The target is a DUF503 domain-containing protein. Its site is mostly helical, a patch of aromatic and other nonpolar side chains bordered by charged ones.

Target sequence: MALGYVGVLTVRLEMPWVSNLKEKRALVRPVVERLKVRFPLTVARLDGLDAHDWEVIGVATISNDYQWVEETLKMAADYIAAEGPYRVAEESVEITVLGDGEELDEDDEE

The starting binder is a nanobody: DVQLQASGGGSVQAGGSLRLSCVASQNIFDFHAMGWYRQVPGSQRERVALIMDDVTKYAGSVEGRFTISRDNAKNSIYLQMNNLKPEDSAVYYCRAFSGGSYWGQGTQVTVSS

Co-folded model of the target and the binder:
Amino acid sequence: MALGYVGVLTVRLEMPWVSNLKEKRALVRPVVERLKVRFPLTVARLDGLDAHDWEVIGVATISNDYQWVEETLKMAADYIAAEGPYRVAEESVEITVLGDGEELDEDDEE
Amino acid sequence: DVQLQASGGGSVQAGGSLRLSCVASQNIFDFHAMGWYRQVPGSQRERVALIMDDVTKYAGSVEGRFTISRDNAKNSIYLQMNNLKPEDSAVYYCRAFSGGSYWGQGTQVTVSS
């Protein structure tokens, strides 16, 4: 039985009409801060920080419930897609199992 | 401990409307999401509608016919179901998300042709 699950969502945002970093940050910052405040998630800006027309956002969470991790990341993806005028070009989810569901234990029957 | 009380189910003819209500025992502002799910016997529960702050999402089969809404003052969410079809017949459950998730008891919706 697994100890728990860590889920990571990576989302690439594109806004080709944006011509400077100040404008991009005005579109991206509110979504990132709302996710941090409203959801049980860690949120980071991962790539494209100096680009004016794209950025990659990372979102992570952890639980002993696989389905809860999966659903929470899907909710985050849906929220990101709905909250801004940017386009979600790519999204990726990875869920990592923590510990193992080993039937074997410390009693050494094997 | 979070308690959710769903109500508003019943029997209706195809084309009719029903409004489901779900009242939470605590301030619903504290949930990052709430939603409605439905289940027919022999199937898994499927998500029908979800609300996350001011963002709503719907299953394709109900989009345009169902509306989820929230009233923070009453600690409630609602599902307005219009133009009901026999395939909408199911037990409907509300669900809330915080550090875990919580289910309400079901309310039966039956749509007759």
């Amino acid at each position: 039985m697994a100890l728990g699950y860590v889920g990571v969502l990576t989302v690439r945002l594109e806004m080709p009409w944006v011509s400077n970093l100040k404008e991009k940050r005005a579109l991206v910052r509110p979504v990132v801060e709302r996710l941090k405040v409203r959801f049980p998630l860690t949120v980071a800006r991962l790539d494209g920080l100096d680009a004016h027309d794209w950025e990659v956002i990372g979102v992570a969470t952890i639980s002993n419930d696989y389905q809860w991790v999966e659903e929470t990341l899907k909710m985050a993806a849906d929220y990101i897609a709905a909250e801004g005028p940017y386009r979600v070009a790519e999204e990726s989810v990875e869920i990592t199992v923590l510990g193992d569901g080993e039937e074997l234990d410390e009693d050494d029957e094997e | 401990d979070v308690q959710l009380q769903a109500s508003g189910g019943g029997s209706v003819q195809a084309g009719g409307s029903l409004r489901l209500s779900c009242v939470a025992s605590q301030n619903i502002f504290d949930f990052h999401a709430m939603g409605w799910y439905r289940q027919v016997p022999g199937s898994q529960r499927e998500r029908v509608a979800l609300i996350m702050d001011d963002v709503t999402k719907y299953a394709g089969s109900v989009e345009g016919r169902f509306t989820i809404s929230r009233d923070n003052a009453k600690n409630s969410i609602y599902l307005q179901m219009n133009n009901l079809k026999p395939e909408d017949s199911a037990v409907y459950y509300c669900r809330a998300f915080s550090g875990g998730s919580y289910w309400g008891q079901g309310t039966q919706v039956t749509v007759s042709s």

Numbering is sequential along each chain, with no antibody scheme. All structures and binding effects here are computed, not measured, and may be mistaken.

At the outset, the binder's CDR1 lies against target Arg38, Phe39, Pro40 and Trp68, CDR2 reaches from target Arg34 to Glu83, and CDR3 meets target Trp68 and Glu71. All three loops touch target Met75. Each variant is made from the best binder so far, the parent sequence.

The first variant combines R95K and S98A in CDR3, where Arg95 forms a salt bridge with target Glu71 and Ser98 grazes target Pro40 and Trp68. Were the binder to take on both, the predicted result would be a large loss of binding. No reliable pose emerges. Lysine may not reproduce arginine's reach, though the two changes cannot be separated.

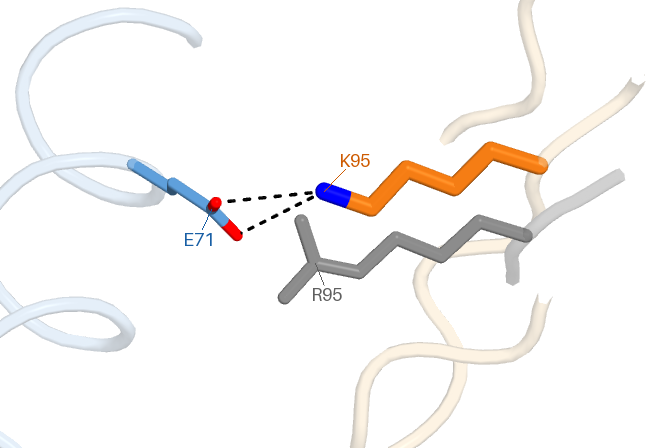
R95K beside target Glu71, with the old side chain gray, the new one orange and the target's residues blue. Only one of the repeated predictions is pictured each time, with dashes for its possible hydrogen bonds; only those that persist from model to model count as bonds in the text.

Next come D53W and D54E in CDR2. Asp53 pairs with target Arg34 and Arg38, while Asp54 sits near the like charge of target Glu83. Following these changes, the modelled complex is far more stable, and this becomes the parent sequence. Trp53 lies against target Arg38 and Phe39. Glu54, still near target Glu83, bridges to target Arg38 and hydrogen-bonds to target Tyr79, while binder Phe29 lets go of that arginine. Plausibly the indole adds buried surface while the longer acid takes over the charge pairing.

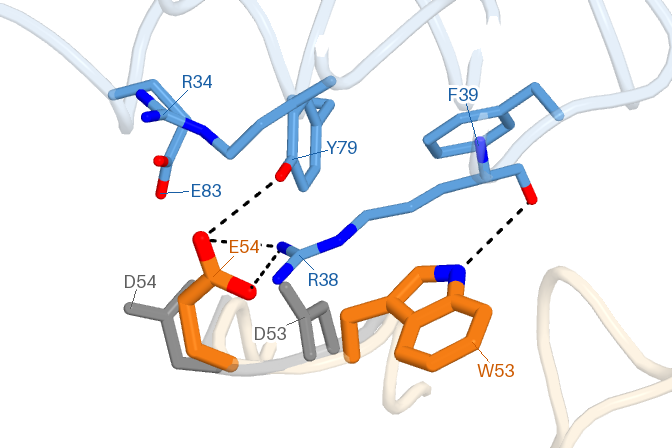
D53W and D54E with target Arg34, Arg38, Phe39, Tyr79 and Glu83.

H32F and G99I alter CDR1 and CDR3. His32 rests on target Phe39, Pro40, Trp68 and Thr72, and Gly99 only brushes that tryptophan. Under these changes, predicted binding is better, and both are carried forward. Phe32 keeps the histidine's contacts and adds target Met75, from which binder Ala33 withdraws, and Ile99 makes a backbone hydrogen bond to target Trp68. A nonpolar ring probably suits this greasy patch, although either change could supply the gain.

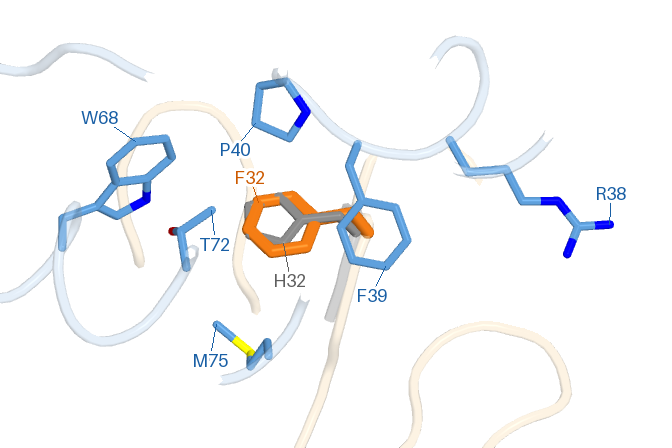
H32F among target Phe39, Pro40, Trp68, Thr72 and Met75.

M52Y and F97H replace CDR2's Met52, which contacts target Phe39, Met75, Asp78 and Tyr79, and CDR3's Phe97, which leans on target Met75. With both in place, computed binding is much weaker than for the parent sequence. The binder finds no convincing placement. A rigid tyrosine may fit poorly here, and histidine offers a less hydrophobic face.

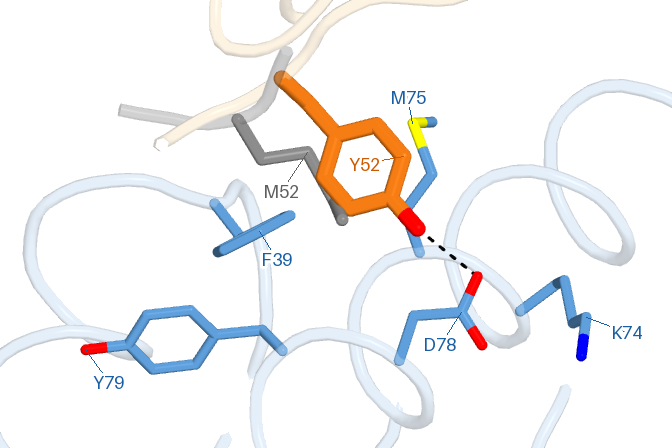
M52Y with target Phe39, Met75, Asp78 and Tyr79.

E54Y and V55T are neighbours in CDR2. In the parent sequence, Glu54 pairs with target Arg34 and Arg38 and hydrogen-bonds to target Tyr79, while Val55 nestles against target Tyr79, Ala82 and Glu83. The pair is likely a major setback. Tyr54 holds no lasting contact, and Thr55 hydrogen-bonds to target Glu83 but leaves target Ala82. A new salt bridge from binder Arg47 to target Asp78 apparently cannot offset the losses.

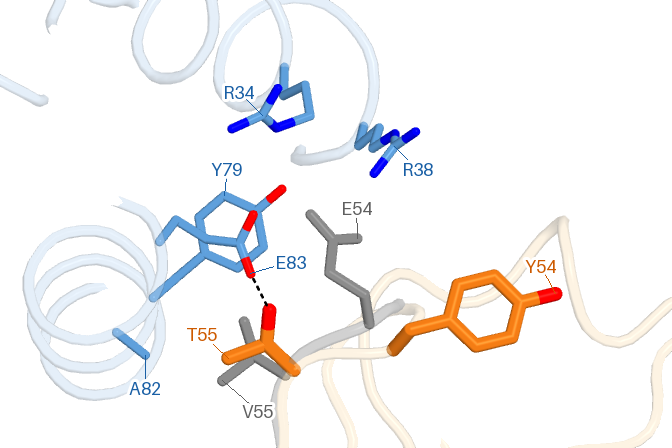
E54Y and V55T with target Arg34, Arg38, Tyr79, Ala82 and Glu83.

F32L comes with S98G. Phe32 covers the target's nonpolar patch, and Ser98 now makes a backbone hydrogen bond to target Trp68. This variant is expected to bind far less tightly than the parent sequence. Its pose is uncertain, but leucine may underfill the ring's space, and glycine may loosen CDR3.

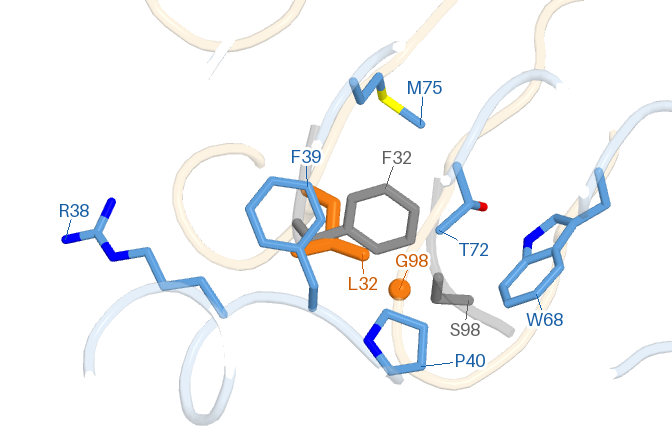
F32L and S98G with target Phe39, Pro40, Trp68 and Met75.

V55D and R95Y change the valine beside target Ala82 and the arginine paired with target Glu71. Were the binder to adopt them, predicted binding would fall sharply. There is no trustworthy pose, but an acid near target Glu83 and the loss of a salt bridge could both hurt.

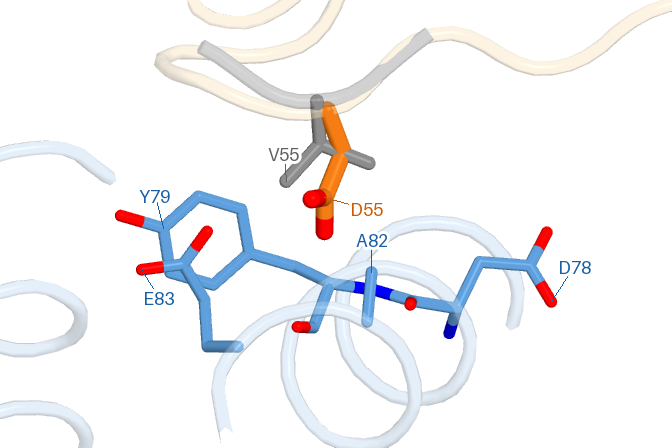
V55D laid onto the parent sequence's pose, with target Asp78, Tyr79, Ala82 and Glu83.

F32D and F97Y replace two rings that both touch target Met75. Following these changes, the computed complex is much less stable and has no well-defined arrangement. Burying a charge at position 32 is the likelier culprit.

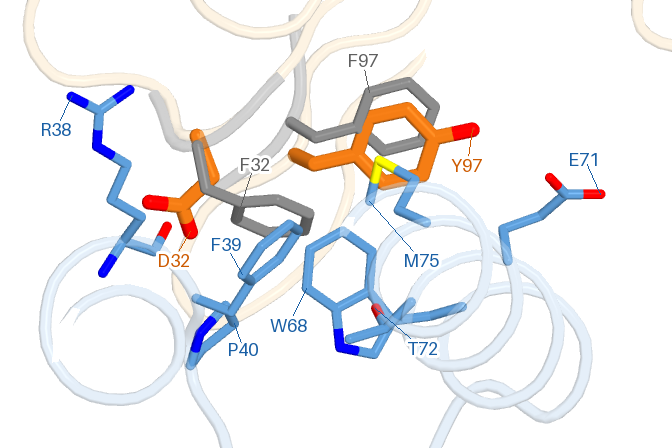
F32D and F97Y with target Phe39, Trp68, Glu71 and Met75.

K57N and S98R change CDR2's Lys57, salt-bridged to target Asp78, and the serine bonded to target Trp68. Under this pair, modelled binding is worse. Asn57 keeps only a hydrogen bond to the aspartate. Arg98 retains its backbone bond, but binder Ile99 loses its own, and either loss could explain the decline.

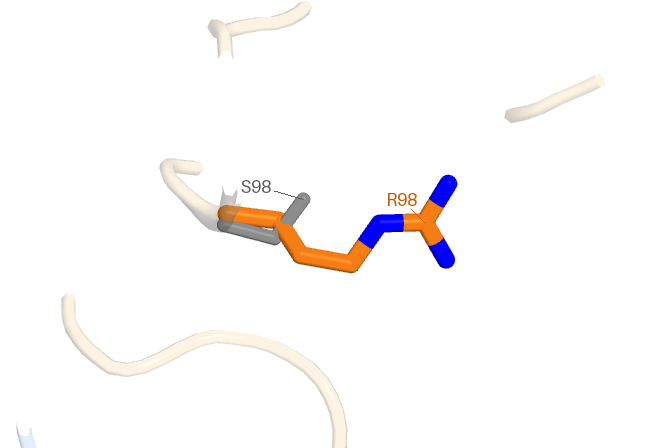
S98R, with no target residue near enough to draw.

M52F and W53G alter the methionine lying on target Phe39, Met75, Asp78 and Tyr79 and the tryptophan against target Arg38. With these in place, predicted binding is far weaker than for the parent sequence. Phe52 keeps the same partners and binder Ala33 regains target Met75, but Gly53 hardly reaches the target, and binder Glu54 loses its bonds to target Arg38 and Tyr79. The tryptophan may therefore help organize the loop as well as bury surface.

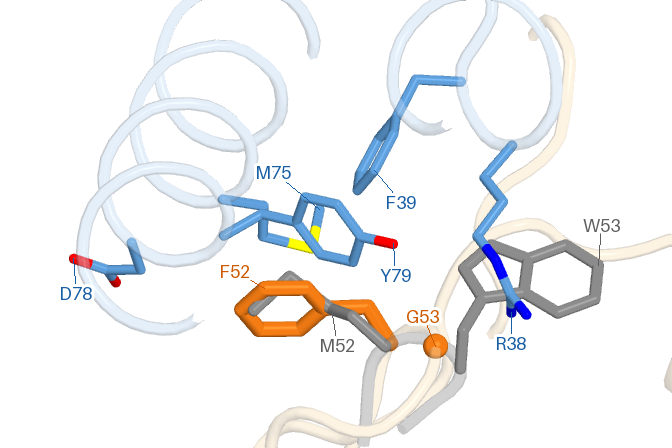
M52F and W53G with target Arg38, Phe39, Met75, Asp78 and Tyr79.

A33V and W53Q change CDR1's Ala33, which skims target Met75, and again the tryptophan on target Arg38. Together they are likely a severe setback, with no dependable pose. Valine may crowd the interface, and glutamine lacks the indole's broad face.

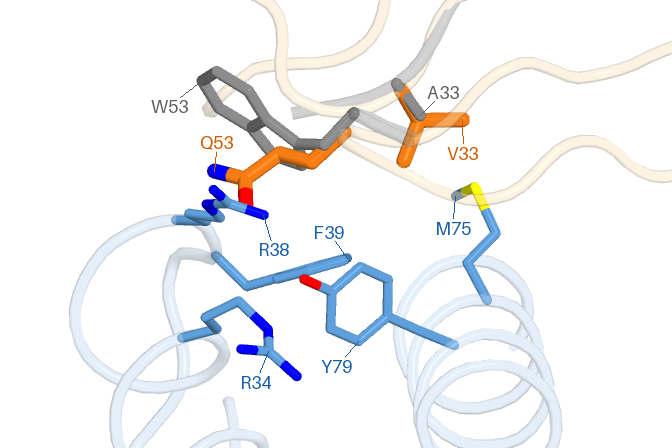
A33V and W53Q laid onto the parent sequence's pose, with target Arg38, Phe39 and Met75.

M52Q and F97Y replace two nonpolar partners of target Met75. This variant is expected to bind much less tightly than the parent sequence. Its placement is unresolved, though a polar amide seems ill suited to the methionine's largely hydrophobic seat.

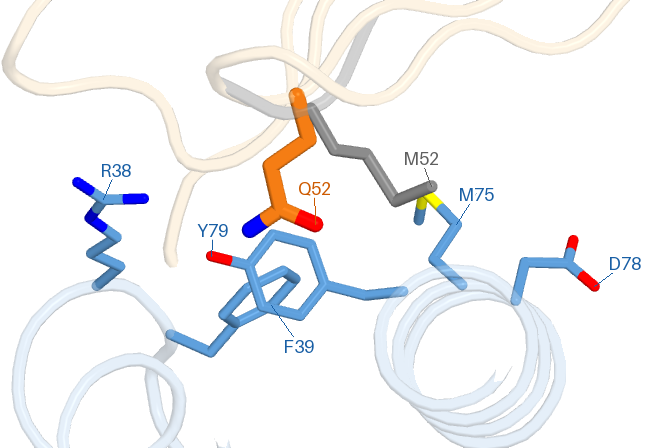
M52Q laid onto the parent sequence's pose, with target Phe39, Met75, Asp78 and Tyr79.

E54D and F97Y shorten the acid paired with target Arg34 and Arg38 and add a hydroxyl to the ring on target Met75. Were the binder to take on both, predicted binding would be about the same, so the parent sequence stays. Asp54 has no persistent contact, Tyr97 touches target Glu71 and Met75, and binder Phe32 slips off that methionine. Either tyrosine compensates, or Glu54's bonds matter less than they appear to. The result also points toward F32D and M52Q as the trouble in the earlier Tyr97 variants.

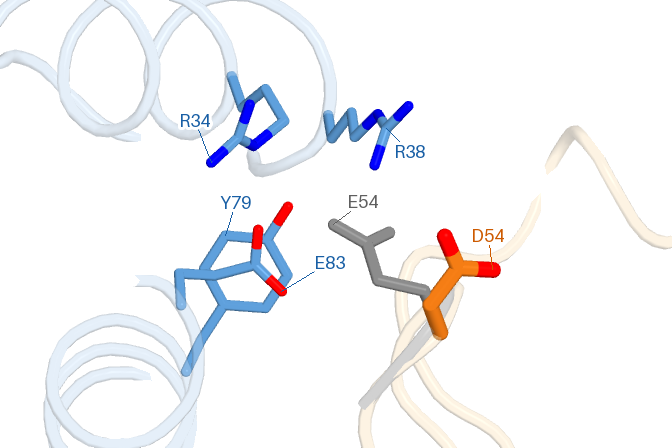
E54D with target Arg34, Arg38, Tyr79 and Glu83.

R95Y and S98L alter the CDR3 partners of target Glu71 and Trp68. Following these changes, the modelled complex is far less stable, with no credible pose. Every variant replacing Arg95 has fared this way, suggesting its salt bridge matters, although each carried a second change.

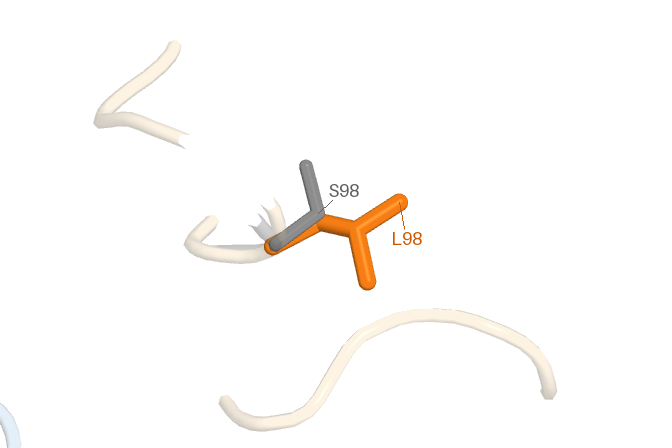
S98L laid onto the parent sequence's pose, with no target residue near enough to draw.

F32I and E54N replace the ring on the target's nonpolar patch and the acid facing its arginines. Under these changes, computed binding is much worse, and the pose is undetermined. As with leucine, an aliphatic side chain may substitute poorly for a flat ring, and the lost charge may contribute.

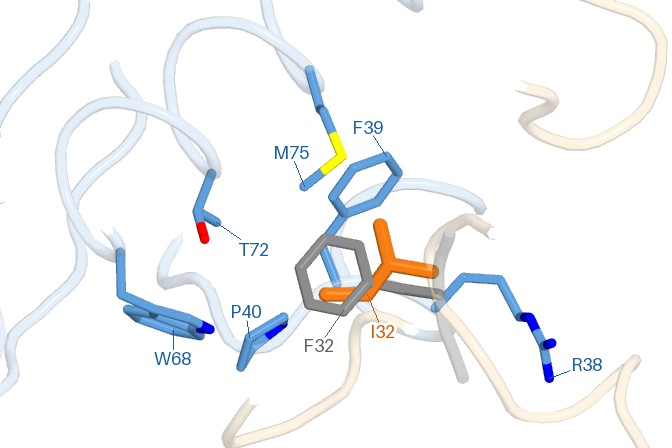
F32I among target Phe39, Pro40, Trp68, Thr72 and Met75.

V55A and F97T shrink the valine against target Tyr79, Ala82 and Glu83 and the ring on target Met75. With both in place, predicted binding is far weaker than for the parent sequence. Ala55 reaches only target Tyr79, Thr97 makes glancing contact, and binder Phe32 loses target Trp68. Reduced packing probably outweighs a new salt bridge between binder Arg47 and target Asp78.

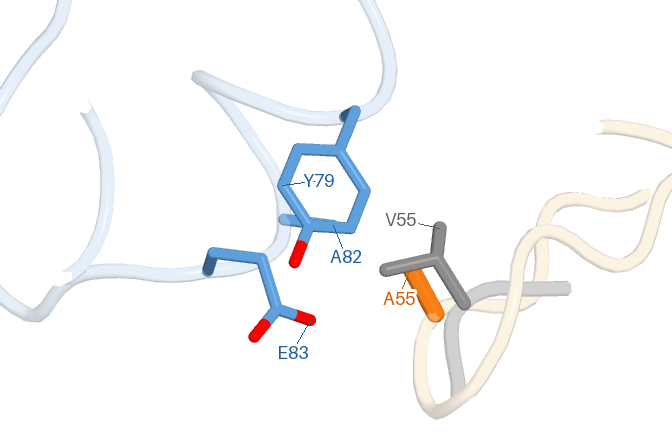
V55A with target Tyr79, Ala82 and Glu83.

The best design overall carries H32F, D53W, D54E and G99I. It is predicted to bind far better than the starting nanobody, with a confidently modelled interface.

Final sequence: DVQLQASGGGSVQAGGSLRLSCVASQNIFDFFAMGWYRQVPGSQRERVALIMWEVTKYAGSVEGRFTISRDNAKNSIYLQMNNLKPEDSAVYYCRAFSIGSYWGQGTQVTVSS

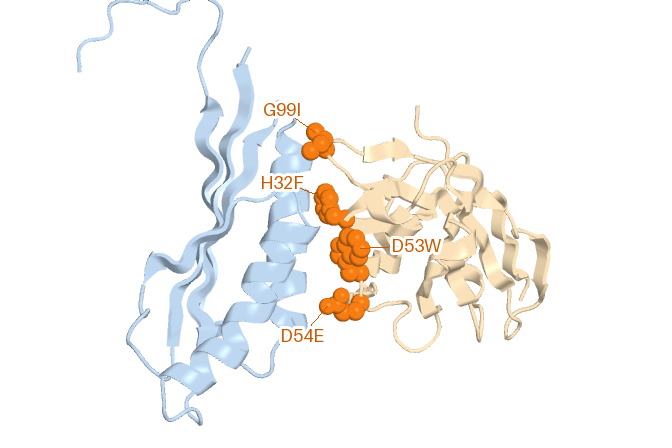
The whole final complex, with the target pale blue, the binder pale orange and the side chains that differ from the start as orange spheres.

The predictions favor a binder that covers the target's nonpolar surface around Phe39, Trp68, Met75 and Tyr79, though paired changes make each assignment an inference. On the binder, that means phenylalanine at 32, methionine at 52, valine at 55 and phenylalanine or perhaps tyrosine at 97, with tryptophan at 53 against target Arg38. Around this core they favor complementary charges: binder Arg95 for target Glu71, binder Lys57 for target Asp78 and, less certainly, binder Glu54 for target Arg34 and Arg38. Binder positions 98 and 99 hold target Trp68 through backbone hydrogen bonds. The predictions disfavor shrinking the core side chains, replacing them with strongly polar or charged ones, and giving up the basic residues that face the target's acids.